A phenylalanine on a strand of the target, a MoaD/ThiS family protein from Anaerolineae, offers a flat, water-shy ring amid a site bordered by arginines. Our binder is a nanobody. Its structures and binding outcomes are all predictions, with no experimental measurement behind them.

The target: MKVTVQFGAPLSRIIGERKTALTLAEGATVTDALDALRDRYPDFDAGLQGKGLRQPLDQVVYALFLNARPIPWERAAETLLRNGDRLSLFLPVAGG

The starting nanobody: EVQLVESGGGLVQAGGSLRLSCVASGITLSLFFAAWYRQPPGNERDWVATIDDEQTEYADSVKGRFTVSRDNAKNTLYLQMNSLEPEDTATYYCWDAGNNIWGQGTLVTVSS

Here is the predicted structure of the unmutated complex.
Amino acid sequence: MKVTVQFGAPLSRIIGERKTALTLAEGATVTDALDALRDRYPDFDAGLQGKGLRQPLDQVVYALFLNARPIPWERAAETLLRNGDRLSLFLPVAGG
Amino acid sequence: EVQLVESGGGLVQAGGSLRLSCVASGITLSLFFAAWYRQPPGNERDWVATIDDEQTEYADSVKGRFTVSRDNAKNTLYLQMNSLEPEDTATYYCWDAGNNIWGQGTLVTVSS
Repeated sequence: MKVTVQFGAPLSRIIGERKTALTLAEGATVTDALDALRDRYPDFDAGLQGKGLRQPLDQVVYALFLNARPIPWERAAETLLRNGDRLSLFLPVAGG
Repeated sequence: EVQLVESGGGLVQAGGSLRLSCVASGITLSLFFAAWYRQPPGNERDWVATIDDEQTEYADSVKGRFTVSRDNAKNTLYLQMNSLEPEDTATYYCWDAGNNIWGQGTLVTVSS
């Protein structure tokens, strides 16, 4: 199945793309998509932790959206994906 | 200068309606992902609604009462709020996720 992934800044700058597509096994979860991103982009986890921010933050927590609806990170392993799903990772803090 | 400016907030009685506007200047609004959040007094900022290039989505507490839309020619995001309840009292913020920009907020107060 195919899933589209979108990235906001600064993560998009760190990985070099604003959008990508994943081909995942049937029955894959959001965690499986995240693992595929980790395999494809060596700096993915560093980007999620705040690499590329001009100003340090006390906490760096990207928002995870599935089909425009936010989902909790703790639900990623139990959230099933379907063909044509759209996953988005954005940092919802004031930028500068 | 790049900024988002919310407007349209105010005091309204329960059951009333308001339309919030979020005007972008210095940038074009992201066509693929924008949202409204709200921060009730003394609480965290909560997600309200999202609009991307495919669909709109709403928090369960506002679904059926709130409608997000955009007018790309005016570089403006809207939130139509109907059947307002006192629990909707909050500062409302627009967020352009693609450009990672927040507005400064507009206060909505719903009296019983």

Numbering runs sequentially along each chain, with no antibody scheme. That phenylalanine is the target's F90, and the binder meets it with F32 and F33 in the CDR1 loop and W95 and A97 in CDR3. CDR2 runs past the target's N67, A68, R69 and R86. Each step changes several binder residues in the current lead, so explanations for any single change are inferences.

## Step 1: All three loops

Do F32→D, F33→L, T50→I and N100→V improve predicted binding?

Result: No, it is far worse. The model cannot place this binder reliably. N100 only grazed the target, but both CDR1 rings lay against target F90, and T50 hydrogen-bonded to the backbone of target A68. Losing the rings and that hydroxyl together plausibly costs too much.

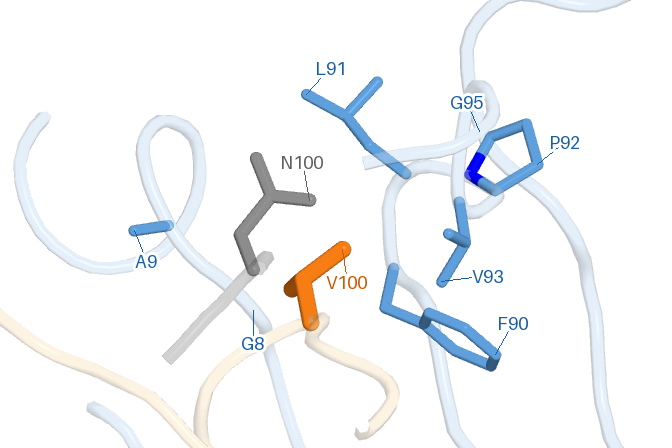
N100→V near target L91, P92 and V93, with the old side chain gray, the new one orange and target residues blue. Throughout, dashed lines are the polar contacts of just the one model drawn; the discussion ignores those that don't recur across predictions.

## Step 2: CDR1 and CDR2

Should we prioritize F32→I, F33→P, T50→I and D52→R?

Result: No, predicted binding falls sharply. The binder docks differently. I32 has no lasting contact, P33 leaves target F90 for N67, and I50 lacks the hydrogen bond to target A68. D52 formed a salt bridge with target R86, whereas the positive R52 pairs with target D85.

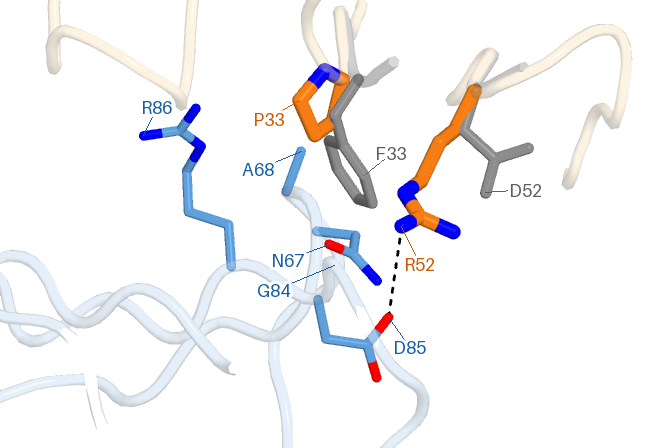
F33→P and D52→R near target N67, D85 and R86, with the old binder laid onto the new pose.

## Step 3: CDR1 and CDR3

Our budget covers only predicted improvements. Do L31→D, A97→G and G98→F qualify?

Result: They do; computed binding goes up, and all three carry forward. L31 had no stable partner, while D31 forms a salt bridge with target K19. G97 gives up most of alanine's contact with target F90, but F98 now rests against target Q6, R18 and F90 and makes a backbone hydrogen bond with A9. The small glycine may leave room for the ring.

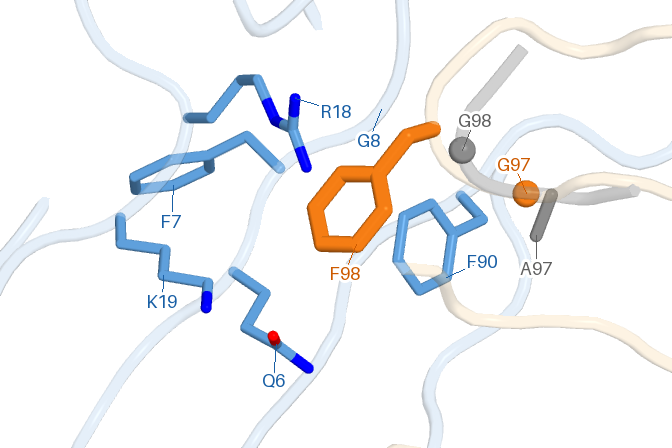
G98→F and A97→G beside target Q6, R18 and F90.

## Step 4: Two rings and CDR2

Are F33→W, E57→Q, Y58→M and F98→I likely to make the binder stickier?

Result: No, it is predicted to be less sticky. W33 keeps target F65 and F90 but loses A68 and S88, and I98 loses target Q6 and R18. Neutral Q57 trades a salt bridge with target R69 for a hydrogen bond to N67, while M58 preserves the backbone bond to R69. Both phenylalanines seem to fit better than their replacements.

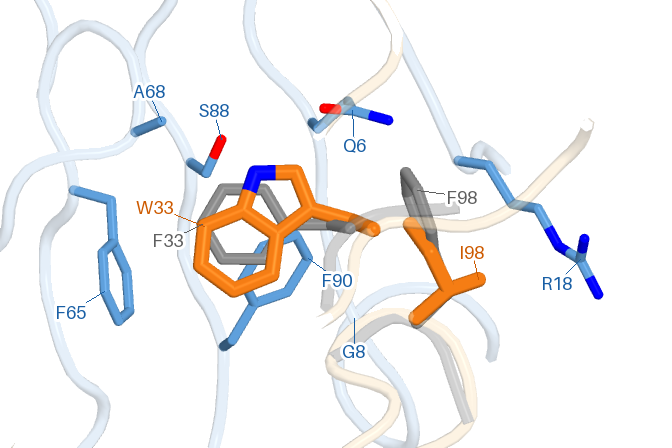
F98→I and F33→W near target Q6, F65 and F90.

## Step 5: Around target F90

Would F33→G, T50→V, W95→Y and G97→L tighten or loosen the modelled grip?

Result: Loosen it greatly. No dependable complex emerges. F33 and W95 both covered target F65 and F90; glycine removes one ring and tyrosine shrinks the other. Valine also lacks T50's hydroxyl, and leucine may crowd position 97.

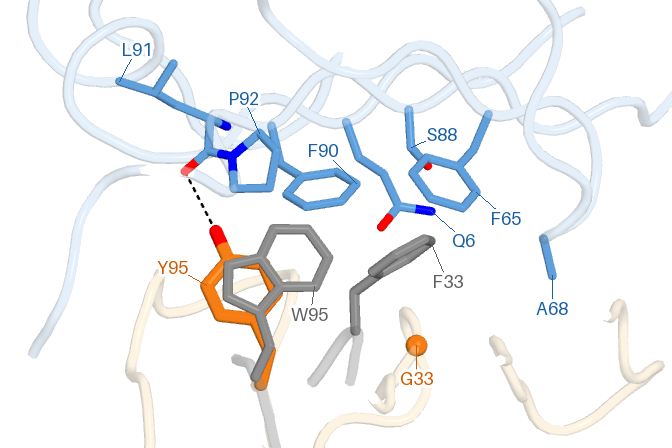
W95→Y and F33→G near target F65, F90 and P92.

## Step 6: CDR2 and CDR3

Do D53→V, Y58→H and G97→R improve predicted binding?

Result: No, it drops steeply. The binder's placement becomes uncertain, which the old contacts do not readily explain: D53 and G97 only brushed the target, and Y58 bonded to target R69 through its backbone. A long, charged arginine may be hard to fit beside target F90.

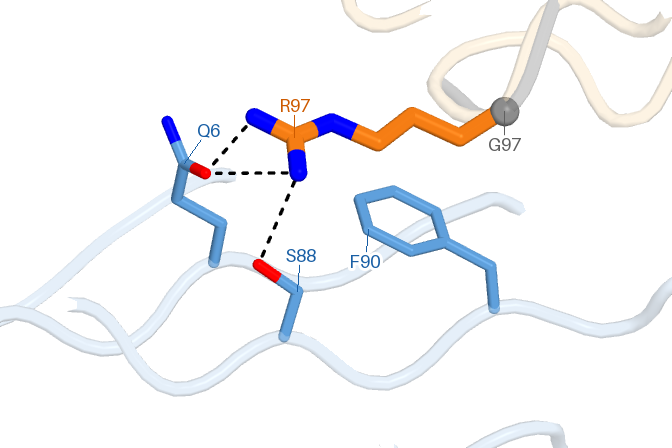
G97→R near target Q6, S88 and F90.

## Step 7: CDR1 and position 99

Should D31→Y, F33→M and N99→V go to the front of the queue?

Result: No, expected binding falls a long way. Uncharged Y31 loses the salt bridge to target K19, and flexible M33 keeps target F65 and F90 but not A68 or S88. V99 drops a faint contact with target A9. Even the unchanged F98 slips off target Q6 and F90.

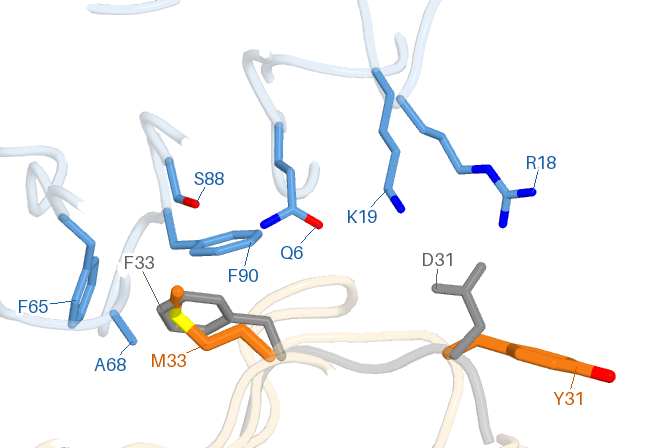
F33→M and D31→Y near target K19, F65 and F90.

## Step 8: Three aliphatic side chains

Do F33→V, T50→I and G97→L earn a share of the budget?

Result: They don't; predicted binding is far lower. The model finds no convincing docking. Valine has less reach than F33 had toward target F65 and F90, isoleucine cannot copy T50's hydrogen bond, and leucine adds bulk at 97. Greasiness alone seems a poor substitute for fit.

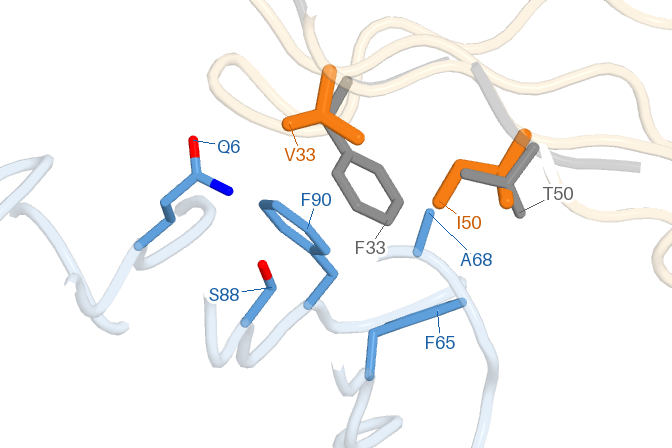
F33→V and T50→I near target F65, A68 and F90.

## Step 9: Positions 33, 57, 95 and 100

Are F33→V, E57→D, W95→I and N100→I likely to add stickiness?

Result: No, the binder is modelled as much less sticky. V33 and I95 still reach target F90, but both lose F65, suggesting that these branched side chains are too short. I100 gives up the hydrogen bond N100 had acquired to the backbone of target L91. D57 does keep the salt bridge with target R69.

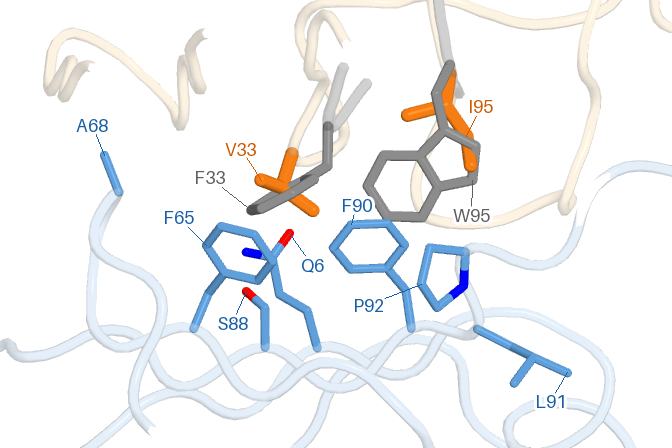
F33→V and W95→I near target F65, F90 and P92.

## Step 10: CDR2 and position 98

Would T50→F, D52→N, Y58→F and F98→Q tighten or loosen the predicted hold?

Result: Loosen it severely. There is no trustworthy structure to inspect. F50 replaces a small hydrogen-bond donor with a bulky ring, N52 removes the charge facing target R86, and Q98 puts a polar group where a ring met target F90. Y58→F looks mildest, since that residue bonded through its backbone.

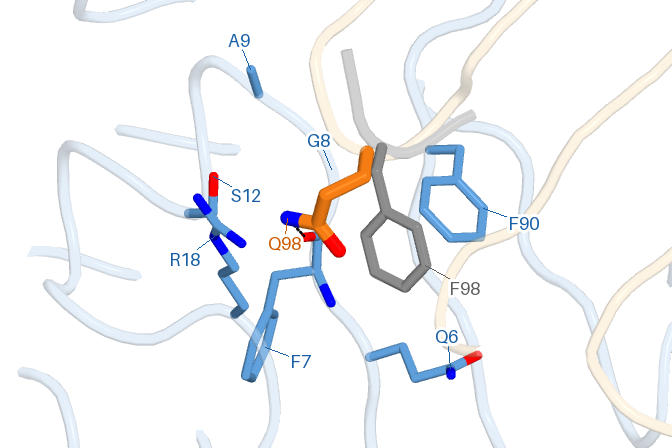
F98→Q near target Q6, A9, R18 and F90.

## Step 11: Two acids and a ring

Do D52→Y, E57→V and F98→I make for better computed binding?

Result: No, it is far worse. Y52 and V57 stay against target R86 and R69, respectively, but neither can form the old salt bridge. I98 loses target R18 and the backbone bond with A9. Binder D53 picks up target R86, apparently too little compensation.

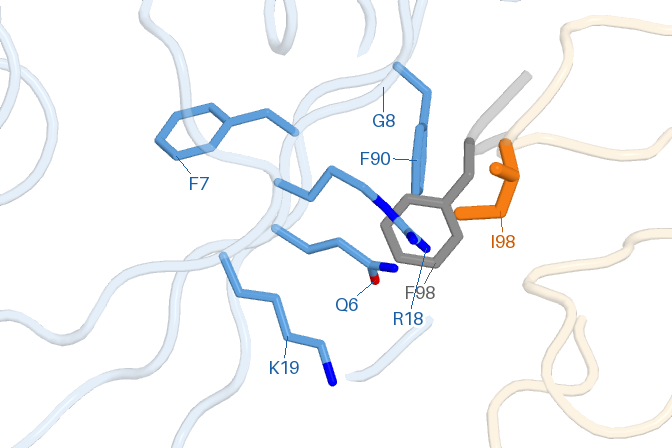
F98→I near target Q6, R18 and F90.

## Step 12: Position 34 and CDR2

Should we prioritize A34→L, E54→R, Q55→E and E57→A?

Result: Yes, predicted binding rises, and all four join the current lead. E55 trades glutamine's hydrogen bond to target N67 for a salt bridge with R86, which binder D53 now also engages. This acidic cluster may offset the like charge that R54 brings near target R86. A57 still touches target A68 and R69, so its lost salt bridge appears affordable. Position 34, in CDR1, has no regular target contact before or after.

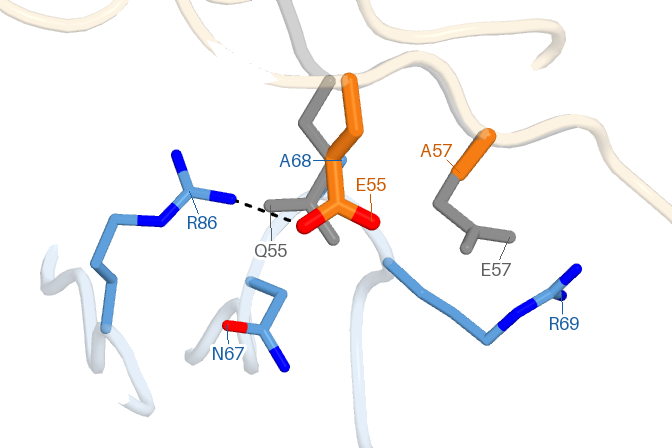
E57→A and Q55→E beside target A68, R69 and R86.

## Step 13: Positions 55, 56 and 98

Do E55→V, T56→Y and F98→W qualify for our budget?

Result: They don't; computed binding goes down. V55 cannot form the salt bridge to target R86, and binder D53 loses its own. Y56 sheds a slight contact with target A68. The larger W98 reaches target K19 but forfeits the backbone bond with A9.

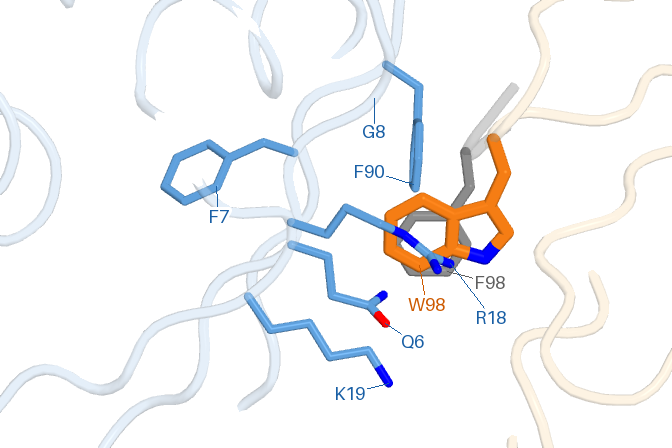
F98→W near target Q6, R18, K19 and F90.

## Step 14: Three amides and a leucine

Are D31→Q, F33→L, D52→N and T56→N likely to make a stickier binder?

Result: No, a far less sticky one is predicted. D31 had come to pair with both target R18 and K19, and Q31 holds neither. N52 loses the salt bridge to target R86, suggesting that charge matters beyond shape. L33 loses target A68, which position 56 still only skims.

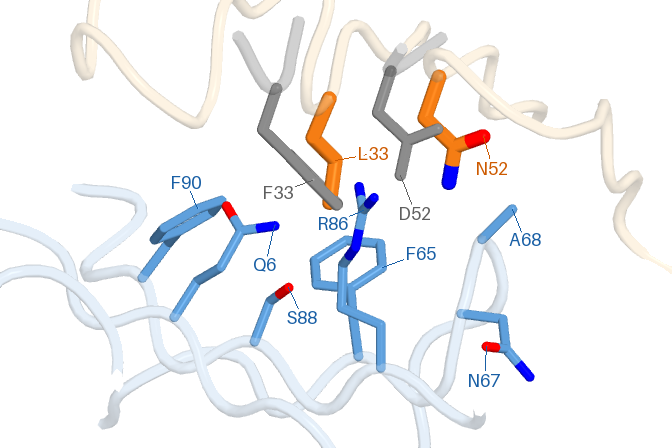
F33→L and D52→N near target F65, R86 and F90.

## Step 15: Four nonpolar replacements

Would F33→V, D52→I, R54→I and F98→A tighten or loosen the expected grip?

Result: Loosen it dramatically. The model cannot settle on a complex. I54 removes a like charge near target R86, but I52 removes an attractive one, and two rings that met target F90 give way to small side chains.

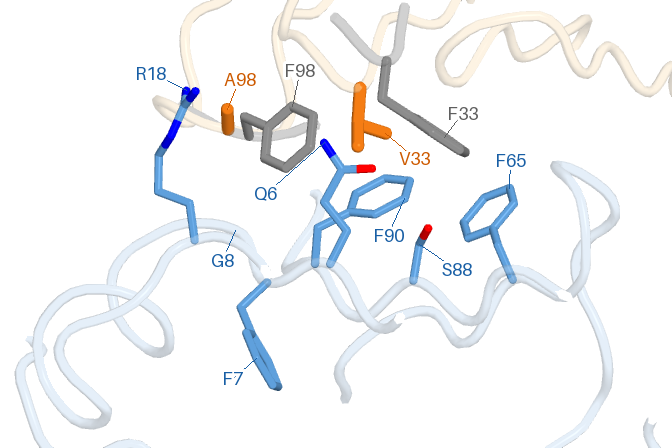
F98→A and F33→V near target Q6, F65 and F90.

## Step 16: Positions 31, 50, 54 and 100

Do D31→R, T50→S, R54→Y and N100→D improve modelled binding?

Result: No, it is much worse. R31 loses target R18 and K19, as charge repulsion would suggest. D100 lacks asparagine's donor group and loses the bond to the backbone of target L91. S50 keeps its hydrogen bond to target A68, and Y54 still leans on target R86, so those two look less suspect.

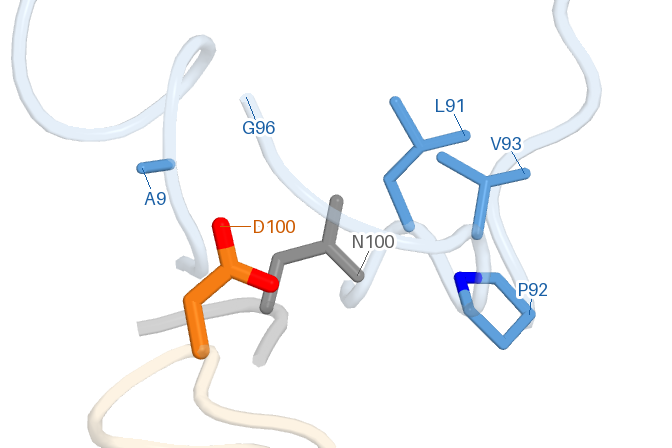
N100→D near target A9, L91 and V93.

## What the target wants

The best design combines steps 3 and 12: L31→D, A34→L, E54→R, Q55→E, E57→A, A97→G and G98→F. It is predicted to bind far better than the start, with a confidently modelled interface.

The final nanobody: EVQLVESGGGLVQAGGSLRLSCVASGITLSDFFLAWYRQPPGNERDWVATIDDRETAYADSVKGRFTVSRDNAKNTLYLQMNSLEPEDTATYYCWDGFNNIWGQGTLVTVSS

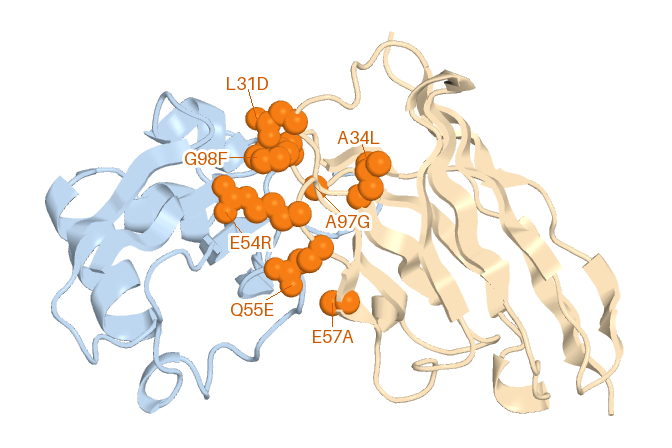
The final complex, with the target pale blue, the binder pale orange and side chains that differ from the start as orange spheres.

The predictions favor aromatic cover for the target's hydrophobic patch: binder F33 and W95 over target F65 and F90, and binder F98 against target Q6, R18 and F90, with a small residue at 97. Framework W47 and W102 extend that contact to target P70 and P92.

Around the patch, they favor acids facing positive charges: binder D31 for target R18 and K19, and binder D52, D53 and E55 for target R86. Position 57 can do without one. Hydrogen-bond donors suit binder positions 50 and 100, which meet the backbone of target A68 and L91.

They argue against shrinking or enlarging the rings at 33 and 98, shrinking W95, adding bulk at 50 or 97, and neutralizing or reversing the acids at 31 and 52. No change was tested alone, so these preferences rest on patterns across steps.